Biochemist: How does an antibody grip a helical surface crowded with glutamates, aspartates and lysines, when every charge it covers must give up water? That is the problem posed by this site on a Bacillaceae aspartyl-phosphate phosphatase of the Spo0E family.

The target sequence: MTTSLTSSTLGILEEKLEESIIELQEDIKKTVRSYGLTSTRTIGKSKKLDKYIFELQLIKQLKKNL

The starting Fv: VH: EVQLVQSGAEVKKPGASVKVSCKASGYGSPDFFAHWVRQAPGQGLEWMGRIDPDDGETNYAQKFQGRVTMTRDTSISTAYMELSRLRSDDTAVYYCARLTLRYWGQGTLVTVSS VL: QSVLTQPPSVSEAPRQRVTISCSGSSSNIGDNYVHWYQQLPGKAPKLLIYYNNKRPAGVSDRFSGSKSGTSASLAISGLQSEDEADYYCAARDSSSEATVFGGGTKLTVL

This is the structural model for those sequences.
């Protein structure tokens, strides 16, 4: 069985990434309060956020080309 | 589609502990948090806490601090919630949920009676 | 006691429109996104509205959400008997670093 159109699959991924980004942004604020802006934990989460934002941008571009 | 399947119902005596599991399937992009929410009979929803599956870091509601432990085993995509020193008012359906409470398990009834 | 305040029940006739209110504070609804959940009898909650006014895939456009100040509202148009359920609002609360829920609203159609 084939999935629905590629556009709908990308829409589901976009929703998951948007939600993950918002949760991660909230978690980074807590991590900064607890460990400081320059801690290894805070830096690690910031890099993860950058990756998710990049992936979201890619998904948005793919949807435009459909 | 993400599916969350929880372990079966439990009957416990006061003072005991219970550990509920929640297995995720249908993975897409990485999820960030696993949450636990409970609902006593005839009552509303009550958030218990969350765990980051990447590093195991937890955040518990104040009410459960000291009695709840949340863990995960990433190799089998399973999150766990353990509640200790059970009392009768811990009788509830316990749900796992992922992301900002987007995906929910079917619930696990835990009955605490003497 | 729930942190967010909802009416315990609302009712309306089929095909009509109903709104369910959710009242909170600056530390939760004021500063954070509101989500809405539908819970059918005996079932797990289902995400209905997220980030104030967005619908997940598969949720009818008869459901809509809005937020103003420290209050939020869920609107359901074209009421059907299968809309009979409990409805919960939720938000993060920045002061307690927890997710907080409303007490739930039982919707009766007719």

Structural biologist: Every structure and binding outcome here comes from computation, and none is measured. HC and LC mark the antibody's heavy and light chains, each numbered sequentially.

Biochemist: Is HC P30T, in CDR-H1, likely to improve, impair or maintain binding?

Structural biologist: It likely maintains it, and the parent sequence stays. The proline only grazes target S20 and Y52, and threonine finds no lasting partner, so there seems little to lose in this pose.

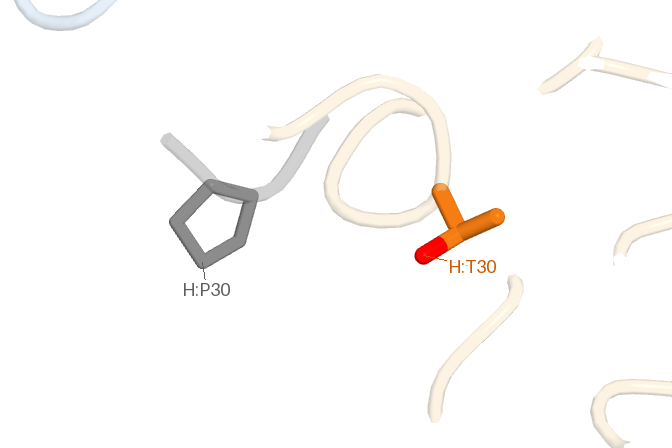
HC P30T, with the old binder overlaid on the new pose, the old side chain gray and the new orange; target residues, blue elsewhere, are too distant to draw. Only one of the repeated predictions is pictured each time, with dashes for its possible hydrogen bonds; only those that persist from model to model count as bonds in the text.

Biochemist: Does HC F33N, in the same loop, gain or lose affinity?

Structural biologist: It gains predicted affinity and becomes the parent sequence. Phenylalanine lies against target E23 and D27, whereas asparagine hydrogen-bonds to both. An amide probably compensates these carboxylates for lost water better than a ring does. LC R92 also gains a salt bridge to target D27.

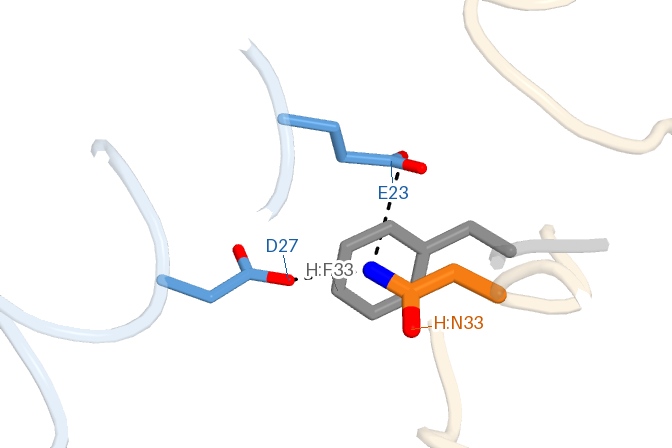
HC F33N with target E23 and D27.

Biochemist: Does HC L99Q, in CDR-H3, hold the target more tightly?

Structural biologist: Seemingly not; the modelled grip loosens, so leucine stays. It rests against target K16, E19 and S20, while glutamine keeps only E19, adding a hydrogen bond there. That bond apparently cannot replace the broader nonpolar contact.

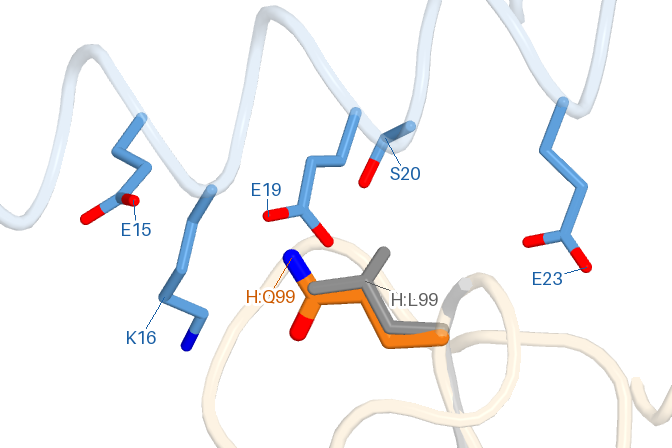
HC L99Q with target E15, K16, E19, S20 and E23.

Biochemist: Would HC D31T, in CDR-H1, be preferred over the parent sequence?

Structural biologist: Yes, it is predicted to bind far better, and it is carried forward. Aspartate merely brushes target K48 and Y52. Threonine hydrogen-bonds to Y52, with further backbone bonds to target S20 and Y52, and HC N33 gains a backbone bond to target E23. A small neutral hydroxyl seems to let the loop settle against the helices.

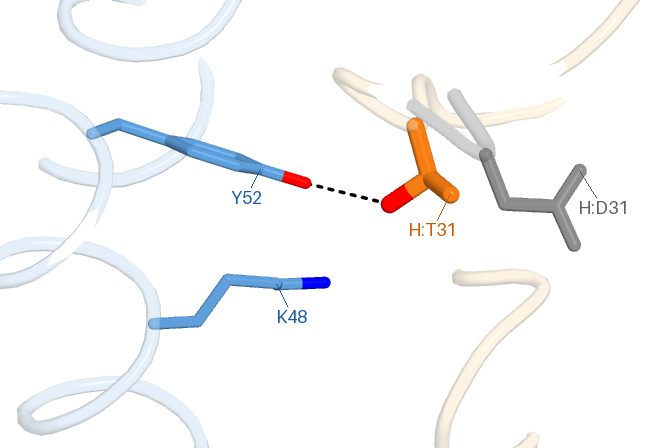
HC D31T with target K48 and Y52.

Biochemist: How is binding affected by HC Y103L, in CDR-H3?

Structural biologist: Very negatively, by prediction, and tyrosine is kept. It hardly reaches target K16, yet the leucine candidate has no reliable bound arrangement. The contacts don't explain this; the ring may support the loop.

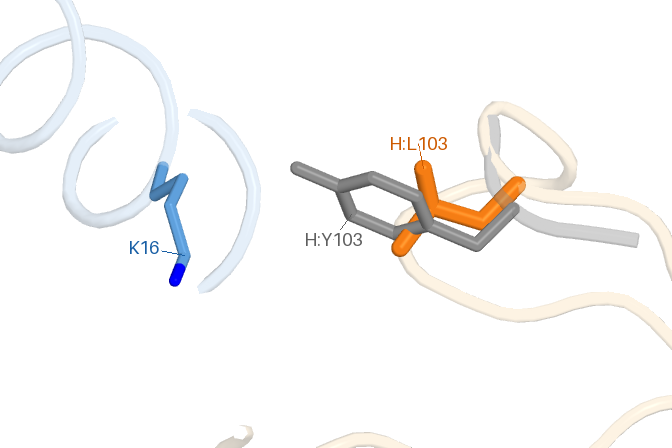
HC Y103L with target K16.

Biochemist: Would HC P30N count as affinity-maturing?

Structural biologist: No, it sharply erodes predicted affinity and is dropped. In the current parent sequence, proline nestles against target K16, L17, S20 and Y52. Asparagine holds none of them, and HC T31 loses its hydrogen bonds. Proline was replaceable earlier, so I infer that it matters once the loop sits close.

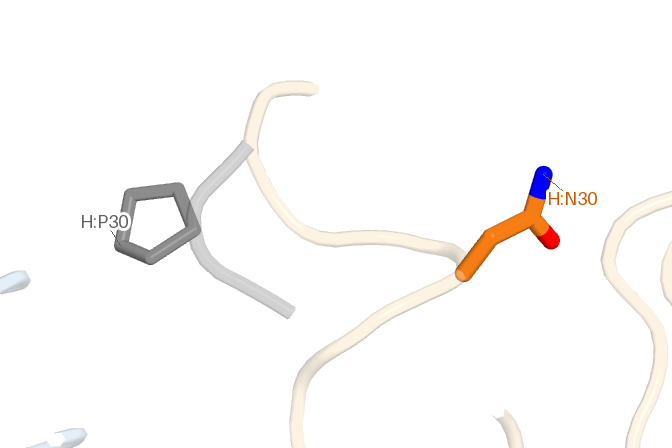
HC P30N, with the old binder overlaid on the new pose and no target residue near enough to draw.

Biochemist: What is your estimate for HC L99F?

Structural biologist: It likely impairs binding severely, so leucine remains. Contact shifts from target E19 to K16, and HC P30 loses target K16, L17 and S20. The ring may displace CDR-H1. Taken with glutamine, this suggests that both shape and nonpolar character matter here.

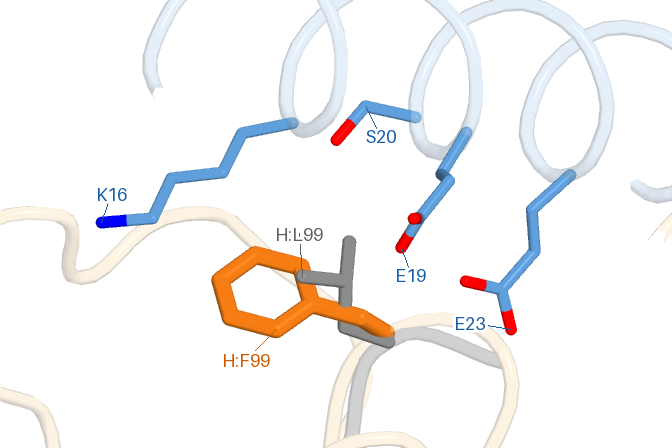
HC L99F with target K16, E19, S20 and E23.

Biochemist: Is affinity gained or lost with HC R102K, in CDR-H3?

Structural biologist: Much is lost in the prediction, and arginine stays. It forms salt bridges with target E15 and E19, while the lysine candidate cannot be placed with confidence. Charge is conserved, so the broad hydrogen-bonding geometry of guanidinium may be what counts.

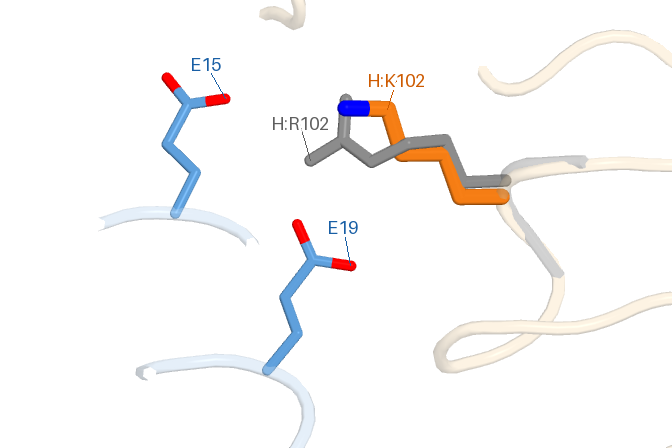
HC R102K overlaid on the earlier design's pose, with target E15 and E19.

Biochemist: Does LC E97F, in CDR-L3, tighten the hold?

Structural biologist: Seemingly yes; predicted binding improves, giving a new parent sequence. Glutamate touches target K30 and forms a salt bridge with target R33. Phenylalanine gives up that bridge but lies against target K29, K30 and R33, whose long aliphatic stems plausibly suit a ring. Backbone hydrogen bonds also appear from HC T58 to target K30 and LC S95 to target R33.

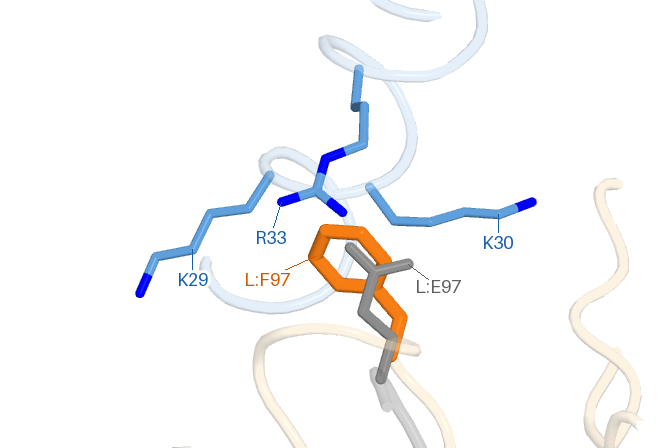
LC E97F with target K29, K30 and R33.

Biochemist: Would LC R92K, in that loop too, be preferred?

Structural biologist: No; neither is predicted to bind better, so arginine stays. Both residues lean on target E26 and form salt bridges with target E26 and D27. Here either positive side chain appears sufficient.

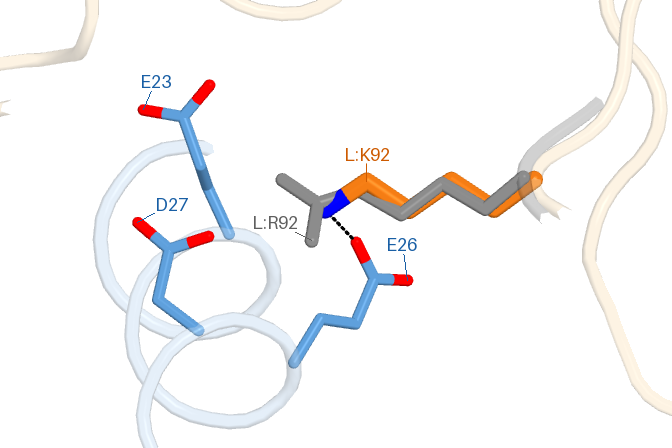
LC R92K with target E23, E26 and D27.

Biochemist: How does HC N59S, in CDR-H2, affect binding?

Structural biologist: It doesn't, really, in the model, and the parent sequence stands. Serine touches target K30 as asparagine does. LC S95 loses its backbone bond to target R33, apparently at little cost.

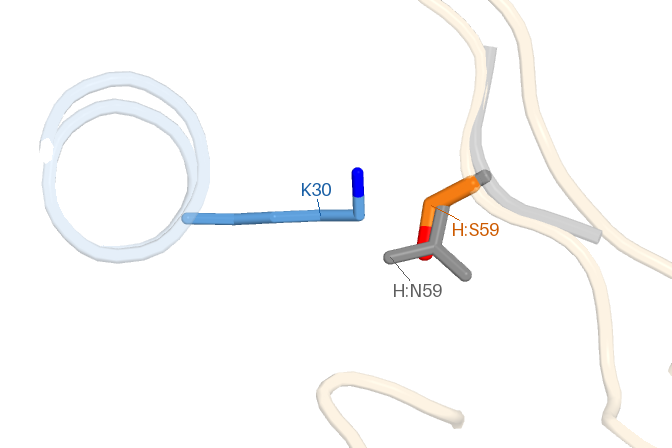
HC N59S with target K30.

Biochemist: Is HC D54Y, also in CDR-H2, a maturing substitution?

Structural biologist: No, computed affinity falls steeply, and aspartate is retained. It sits against target K48 in a salt bridge, whereas tyrosine leaves the pose uncertain. Lost charge or added bulk could be responsible.

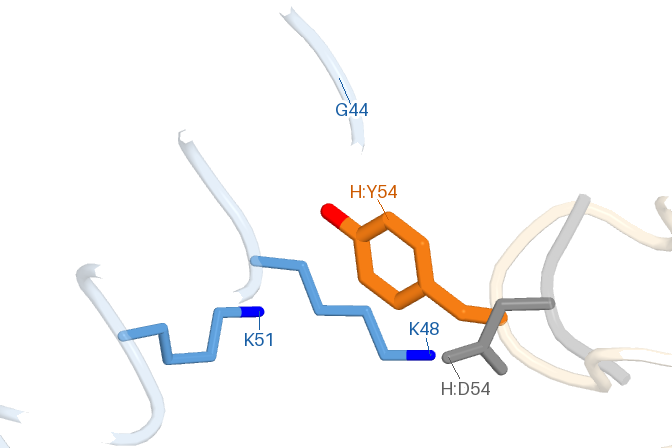
HC D54Y with target G44, K48 and K51.

Biochemist: Should LC Y33F, in CDR-L1, improve, impair or maintain binding?

Structural biologist: It likely maintains it, and the parent sequence is unchanged. Either ring covers target I22, so the hydroxyl looks dispensable, although LC R92 loses its bridge to target E26.

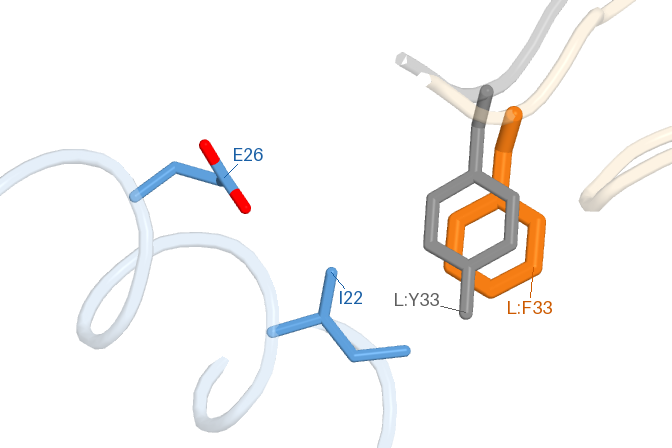
LC Y33F with target I22 and E26.

Biochemist: Does HC T31D, restoring the original residue, gain or lose affinity?

Structural biologist: It loses predicted affinity, so threonine stays. The hydrogen bonds to target S20 and Y52 give way to a backbone bond with target K48, and HC N33 loses its backbone bond to target E23. This supports the earlier reading of threonine's role.

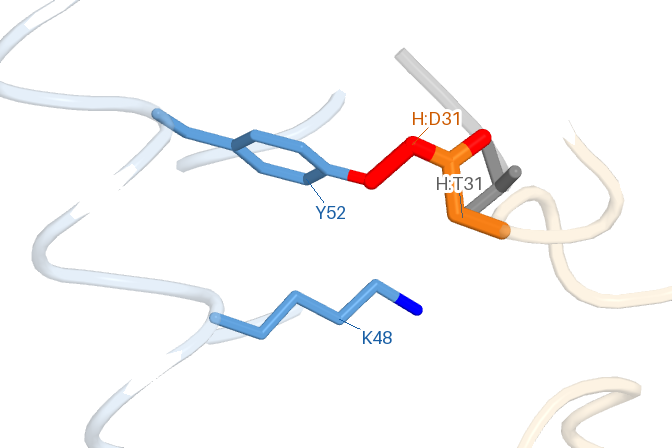
HC T31D with target K48 and Y52.

Biochemist: Does LC F97N grip more tightly?

Structural biologist: Seemingly not; the predicted grip loosens greatly, and phenylalanine is kept. Asparagine retains target K30 but loses K29 and R33, and distant CDR-H1 contacts slip too. With glutamate also weaker in the model, a broad nonpolar face seems to be the advantage.

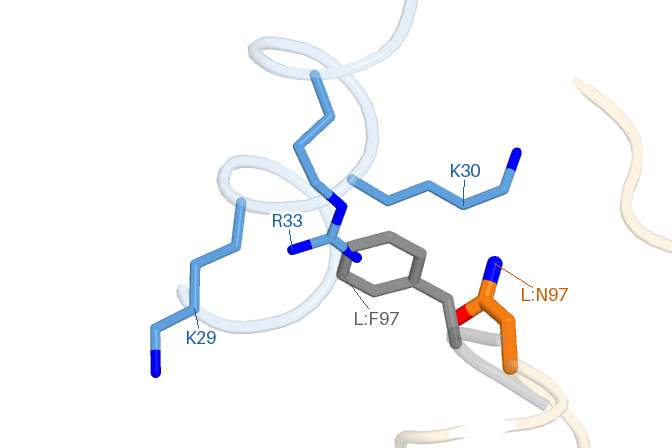
LC F97N with target K29, K30 and R33.

Biochemist: Would HC T31K be preferred over the parent sequence?

Structural biologist: No, the parent sequence is predicted to bind better and stays. Lysine only skims target K48 and Y52, without threonine's hydrogen bonds, and HC P30 loses target K16, L17 and S20. Neither charge appears to suit this position.

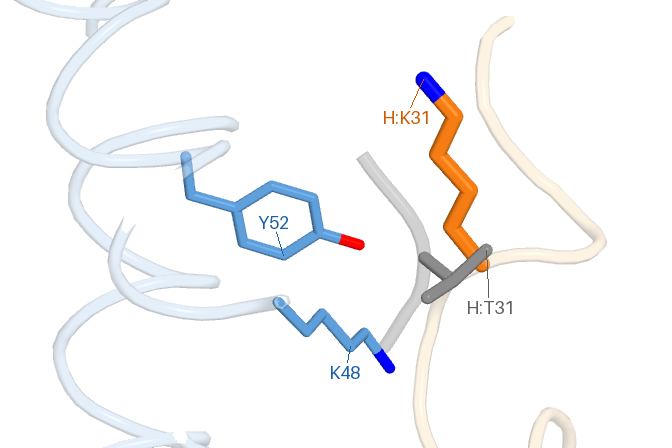
HC T31K with target K48 and Y52.

Biochemist: Which design comes out best overall?

Structural biologist: The one carrying HC D31T + HC F33N + LC E97F. It is predicted to bind far better than the start, with a confidently modelled interface.

Its sequence: VH: EVQLVQSGAEVKKPGASVKVSCKASGYGSPTFNAHWVRQAPGQGLEWMGRIDPDDGETNYAQKFQGRVTMTRDTSISTAYMELSRLRSDDTAVYYCARLTLRYWGQGTLVTVSS VL: QSVLTQPPSVSEAPRQRVTISCSGSSSNIGDNYVHWYQQLPGKAPKLLIYYNNKRPAGVSDRFSGSKSGTSASLAISGLQSEDEADYYCAARDSSSFATVFGGGTKLTVL

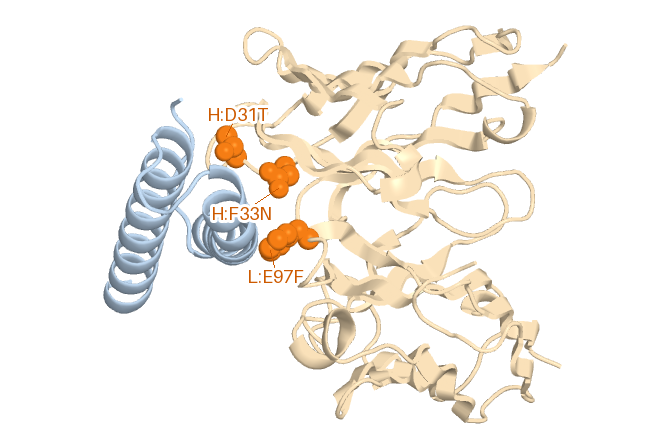
The whole final complex, with the target pale blue, the binder pale orange and side chains that differ from the start as orange spheres.

Biochemist: So what does this target want from a binder?

Structural biologist: The predictions favor a closely seated CDR-H1: proline at HC 30 against target K16, L17, S20 and Y52, threonine at HC 31 bonding to target S20 and Y52, and asparagine at HC 33 meeting target E23 and D27. They favor leucine at HC 99 and arginine at HC 102 by target E19, tyrosine at HC 103, aspartate at HC 54 facing target K48, and phenylalanine at LC 97 across target K29, K30 and R33.

There is latitude for arginine or lysine at LC 92, tyrosine or phenylalanine at LC 33, and asparagine or serine at HC 59. The predictions argue against charge at HC 31, an amide or aromatic ring at HC 99, tyrosine at HC 54, lysine at HC 102, leucine at HC 103, small polar or acidic residues at LC 97, and giving up HC P30 once its loop is seated.